# Minibinder design against a Thioalkalivibrio methyltransferase

The target was a SAM-dependent methyltransferase from Thioalkalivibrio.

Target sequence: MSAVTVNTGSAAGPGTGGVAASTDAFHAKLLEQALQPLLDGERMEVLDLGNAHGETVDFFSGLRVRFAVAAIEQDLRALDEVDDEDILALRLNELLTEELVGGARVVLAWDLLNYLQPRVISAFMARLADLLPAGALVHGFVAYGVKALPENPRALVICRHGWLRTLTRPDEATRDVRNQAAGNLQRLMPDFRMIRAMLLRDGMQECLFRR

Starting binder: MTKEERKETLKRLKKILKKSPDAAVRFEEVKNGVILTLLFLKGENKNKNLVYDDAEEDEEFDEDDEGGLELAVKSSNIDLALELINFAVDKHEE

All structures and binding outcomes described here were computed by a prediction model, not measured.

## Strand 4 and helix 2

Round 1 applied L69Y/E70R/K91S to the starting binder and was predicted to weaken binding. Binder E70, on strand 4, had formed salt bridges with target R43 and R66, and arginine put a positive charge beside them instead, a plausible penalty. Binder Y69 still lay against target F60 and S61 but lost a backbone hydrogen bond to L63. On helix 2, S91 reduced a salt bridge with target D58 to a hydrogen bond. The starting binder remained the incumbent.

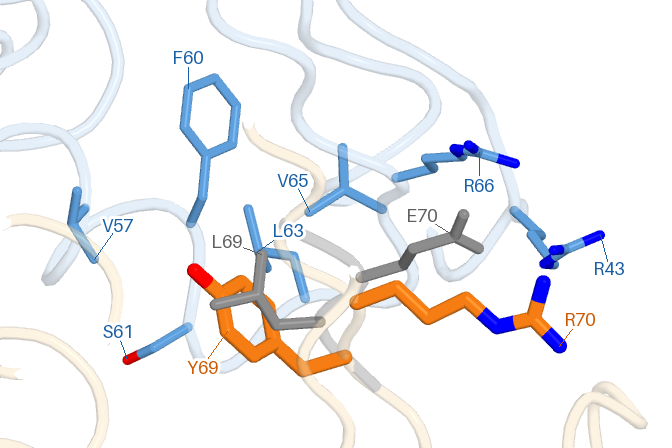
L69Y/E70R near target R43, F60, S61 and R66, with old side chains in gray, new ones in orange and target residues in blue. These views use one predicted model apiece and draw its polar contacts as dashes; the text counts only contacts that most of the models share.

Round 2 tested E70L alone, and the variant was expected to be a weaker binder. Leucine could not keep the salt bridges, and the binder shifted: the backbone hydrogen bonds of position 70 moved from target V65 and F67 to F67 and V69. Binder L69 left target F60 and S61, and binder L71 left target F67. The glutamate may have helped hold the strand in register in this background.

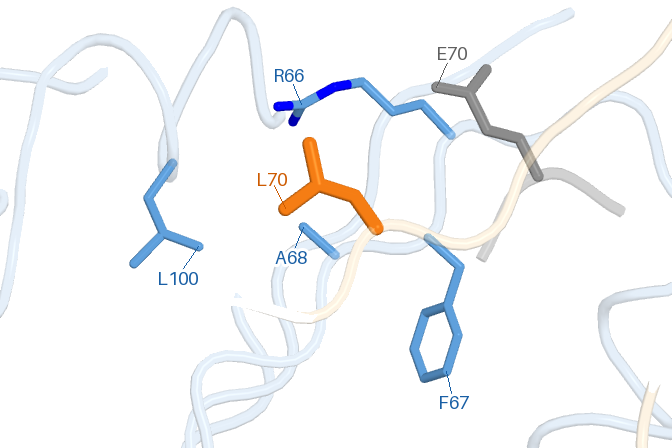
E70L near target R66, F67 and A68, with the old binder overlaid on the new pose.

In round 3, L69D/L71R/L84K was predicted to be strongly deleterious. The model could not place the variant reliably. The binder leucines had covered target F60 and S61 (L69), F67 (L71), and A52, H53 and V69 (L84). Burying charges against this largely nonpolar surface was probably costly.

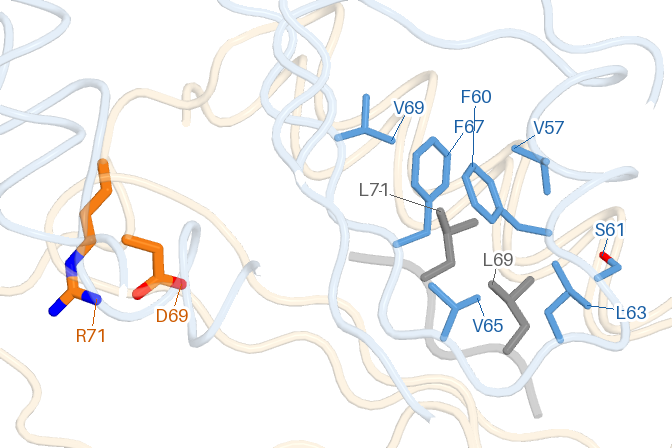
L69D/L71R near target F60, F67 and V69, with the variant overlaid on the earlier pose.

Round 4 introduced F87R, which was predicted to strengthen binding. The phenylalanine on helix 2 had rested against target G54, V57 and D58. Arginine kept the G54 contact and formed a salt bridge with D58, while binder K91 lost its own. A polar side chain probably suited the neighboring acid better than an aromatic ring did. This variant became the incumbent.

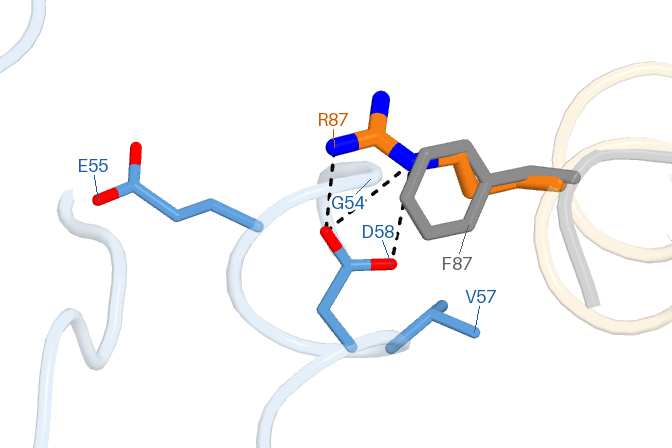
F87R beside target G54, V57 and D58.

## The strand pairing and its flanks

The round 5 variant, N32H/E70Y/L71V, was expected to be a much weaker binder. Binder H32 preserved a hydrogen bond to target E94, but Y70 gave up the salt bridges and its backbone pairing slid toward target V69. Binder V71 touched target V69 in place of F67. The slippage resembled that of round 2 and may explain the loss.

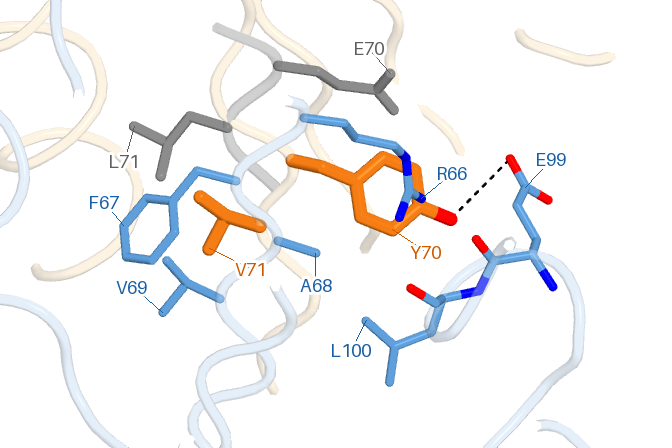
E70Y/L71V near target R66, F67 and V69, with the old binder overlaid on the new pose.

G68W/L69Y/E70Y, in round 6, was predicted to weaken binding sharply. The strand held its register, and binder W68 gained a backbone hydrogen bond to target V65. However, Y69 lost the backbone bond to target L63, Y70 lost the salt bridges, and binder L84 came away from target H53. Consecutive aromatic residues may have been too bulky here.

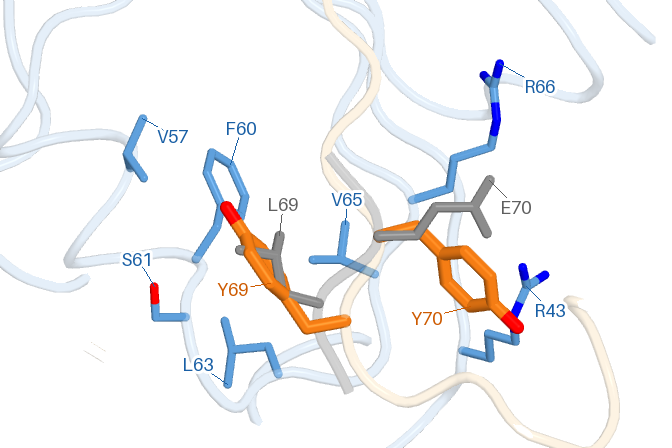
L69Y/E70Y near target R43, F60, V65 and R66.

Round 7 combined E70L/R87P/A88R, a set predicted to be highly deleterious. Binder R88 reached target S61 with a hydrogen bond, but P87 made no lasting contact, and binder K91 resumed the salt bridge with target D58. Binder L70 lacked the glutamate's salt bridges, and L69 lost its hold on target F60, S61 and L63. Proline, with no backbone amide hydrogen to donate, may also have distorted helix 2.

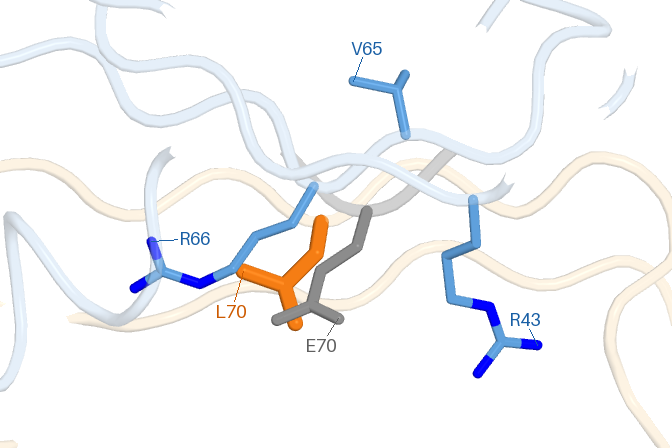
E70L beside target R43, V65 and R66.

Round 8 paired E70L/A72L, and the result was expected to be a stronger binder. Despite losing the salt bridges, binder L70 kept its backbone bonds to target V65 and F67. Binder L72, like the alanine, bonded to the backbone of target F67 and V69 and lay against A68. Since E70L alone had fared worse, the extra nonpolar bulk at 72 may have compensated, although A72L was never tested alone and the contacts did not explain the gain. Both changes entered the incumbent, which now had binder E28 near the like-charged target E99.

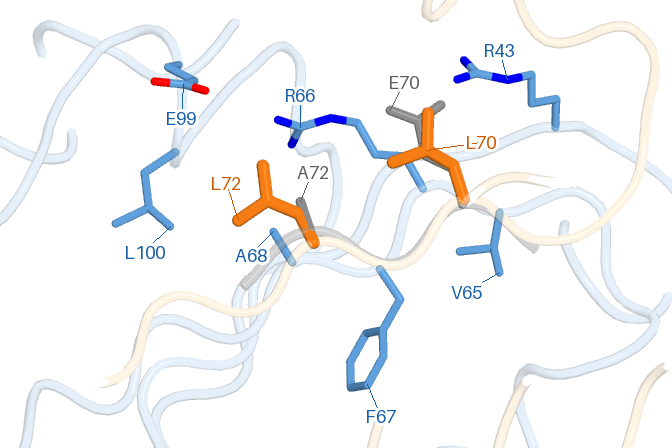
E70L/A72L along target R66, F67 and A68.

In round 9, L71Q/L72I was predicted to weaken binding severely. No dependable binding arrangement emerged. Glutamine put a polar amide where binder L71 had met target F67, and isoleucine added branching next to the paired backbone at 72. Either could have been responsible.

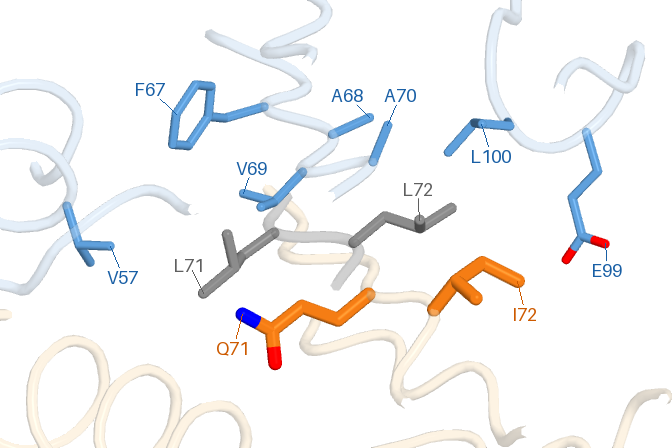
L71Q/L72I near target F67, A68 and V69, with the variant overlaid on the earlier pose.

## The loops and the helical face

Round 10 made the changes D65T/R87S, which were predicted to be neutral. The binder lost the salt bridges from loop residue D65 to target R43 and from R87 to target D58, while binder K74 gained a hydrogen bond to the backbone of target E94. Neither bridge seemed essential, so the benefit in round 4 may have come partly from removing phenylalanine. The incumbent was retained.

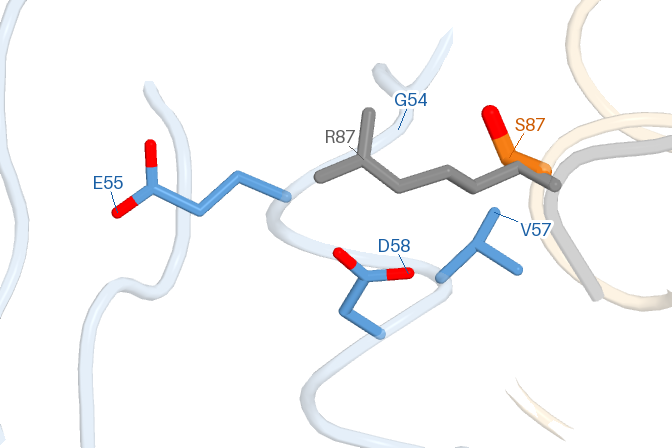
R87S beside target G54 and D58.

With K31I/L72Y/L84Y, round 11 gave a design expected to be a far weaker binder. Its position on the target was uncertain. Isoleucine removed the charge that binder K31 had paired with target E94. The tyrosines may have been too large or polar for the leucine sites, at target A68 for binder 72 and at target A52, H53 and V57 for binder 84.

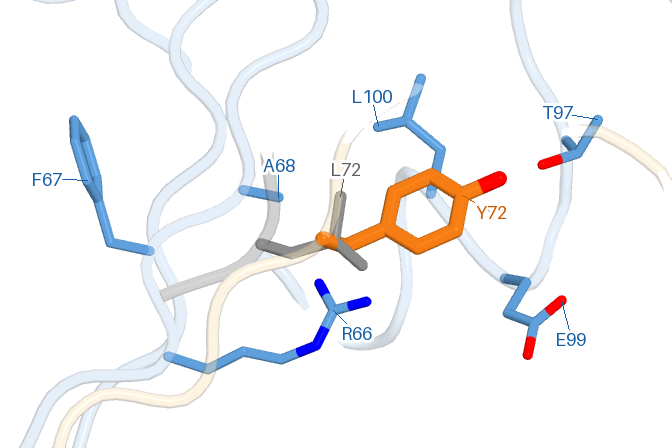
L72Y near target F67, A68 and L100.

E66Y, in round 12, was predicted to leave binding about the same. The binder's loop glutamate had made no persistent contact, whereas tyrosine hydrogen-bonded to target R43 and lay against R43 and V65. Contacts from a presumably flexible loop apparently added little, and the change was not kept.

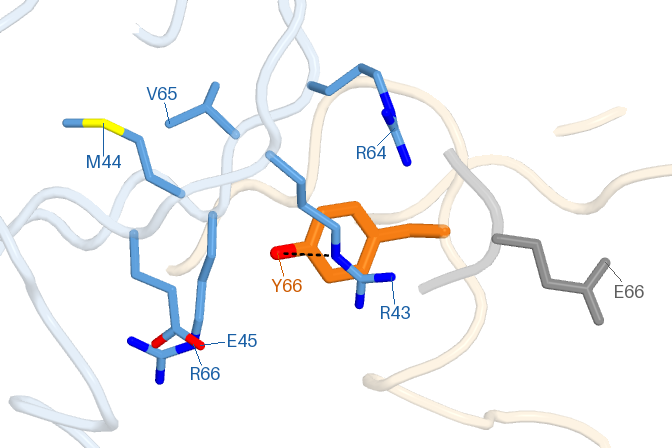
E66Y beside target R43 and V65.

Round 13 tried L71A/L72M/K91L and was predicted to be severely deleterious. The model found no convincing placement. Alanine was probably too short to cover target F67 as binder L71 had. The variant also put a more flexible chain at 72 and a nonpolar one where binder K91 had touched target D58 and S61, so the cause remained ambiguous.

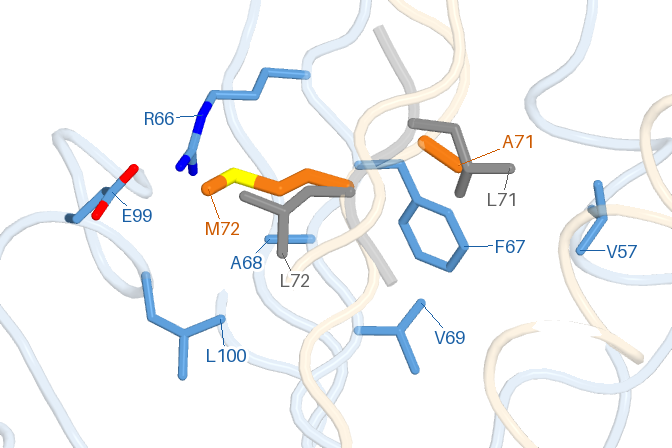
L71A/L72M near target F67, A68 and V69.

The round 14 set, E63Q/L84M/K91G, was predicted to weaken binding. Binder residue 63 stayed peripheral, only grazing target R66 and its surroundings. Binder M84 touched target V57 and V69 but no longer A52 and H53, and G91 abandoned target D58 and S61. Helix 2 thus covered less of the target, and glycine may have made it less stable.

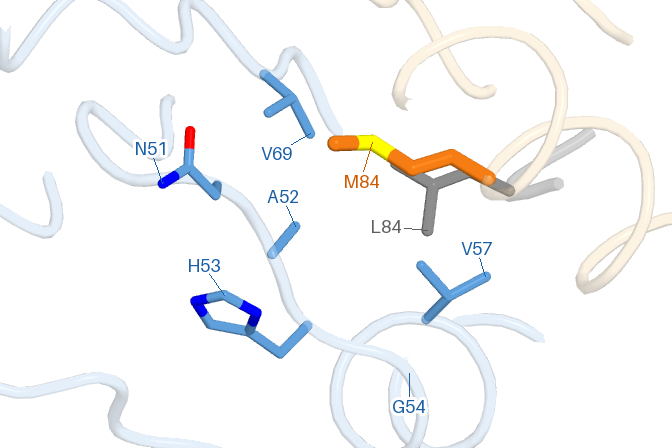
L84M among target A52, H53, V57 and V69.

In round 15, L80K was predicted to be neutral. The binder's leucine had no consistent partner in the incumbent, and lysine added a hydrogen bond to the backbone of target A52. Such a bond at the rim may simply have replaced one to water. The incumbent stayed as it was.

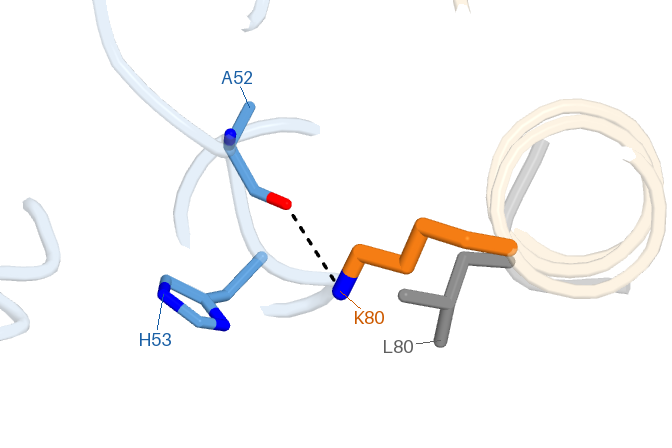
L80K beside target A52 and H53.

## The two sides of the binder's sheet

Round 16 introduced E28R/L41K/N86S, and the variant was expected to be a stronger binder. On binder strand 1, R28 turned the like-charge encounter with target E99 into a salt bridge, and binder K74 gained a hydrogen bond to the backbone of target E94. Binder positions 41 and 86 had no stable target contact before or after. The charge reversal was the likeliest cause, though it was not isolated, and all three changes joined the incumbent.

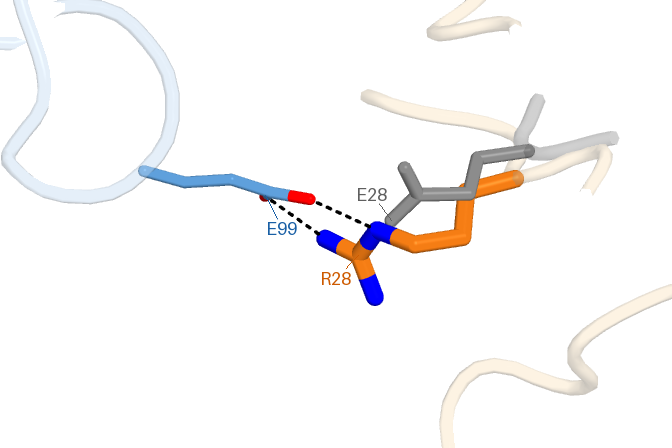
E28R beside target E99.

L71H, the only change in round 17, was predicted to weaken binding greatly. Binder L71 had sat against target F67, which histidine merely brushed. The binder shifted, losing the contact of its L69 with target F60, the backbone bond from L70 to target V65 and the salt bridge from D65 to target R43. Leucine's shape and nonpolar character at 71 appeared to anchor the strand.

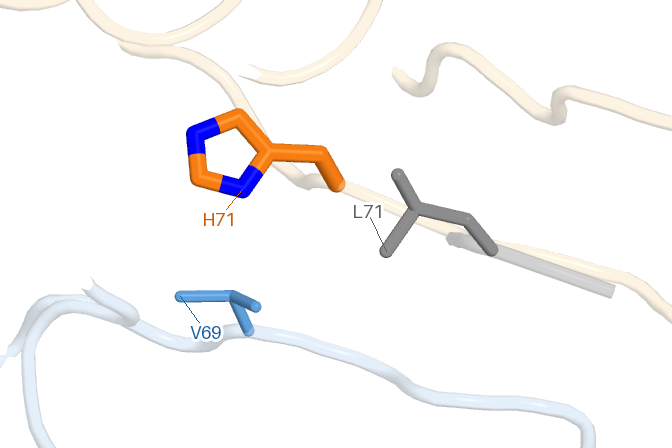
L71H near target V69, with the old binder overlaid on the new pose.

Round 18 tested L69D/V73L/L84F, which was predicted to be strongly deleterious. The binder moved, and its D69 lay by target R66 instead of F60. Binder L73 only skimmed target V69, where valine had fitted closely, and F84 kept target V57 but lost A52, H53 and V69. Backbone bonds to target V65 also disappeared. A charge at 69 and larger side chains at 73 and 84 probably fitted poorly, but their effects could not be separated.

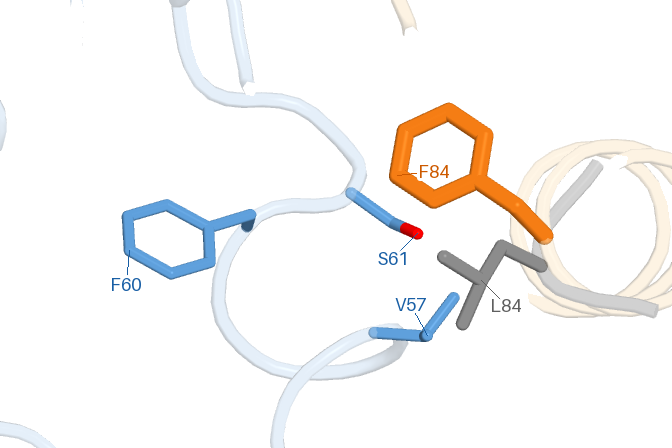
L84F near target V57, F60 and S61, with the old binder overlaid on the new pose.

## The resulting complex

The best design was the round 16 incumbent, carrying E28R/L41K/E70L/A72L/N86S/F87R. It was expected to be a much stronger binder than the starting design, and its interface was modelled with confidence.

Final binder: MTKEERKETLKRLKKILKKSPDAAVRFREVKNGVILTLLFKKGENKNKNLVYDDAEEDEEFDEDDEGGLLLLVKSSNIDLALELISRAVDKHEE

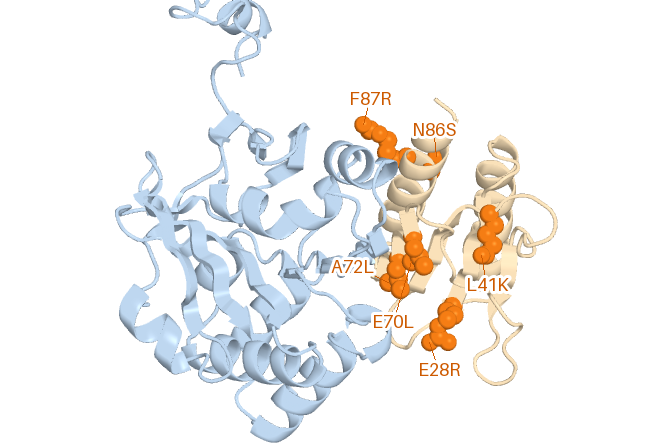
The final complex, with the target in pale blue, the binder in pale orange and side chains that differ from the start as orange spheres.

## What this target wants

The predictions favored a binder strand that paired with the target backbone at V65, F67 and V69 through binder G68, L70, L72 and K74. Aliphatic side chains filled out this core: binder L69 on target F60, L71 on F67, V73 on V69, and the helix residue L84 on A52, H53, V57 and V69. The evidence was clearest for L71, since every variant replacing it fared far worse, including a single change. Leucines at 69 and 84 were also best left alone, though they were only altered in combinations. Leucine at 70 was favored only together with leucine at 72.

Around the core, the predictions favored basic binder residues facing target acids: R28 at E99, K31 at E94, and R87 and K91 near D58, although serine at 87 was tolerated alongside D65T. Extra contacts from binder positions 66 and 80 brought no predicted gain. The features to avoid were charged, polar or aromatic replacements for the core leucines, proline or glycine in the contacting part of helix 2, like charges facing each other, and changes that moved the strand out of register.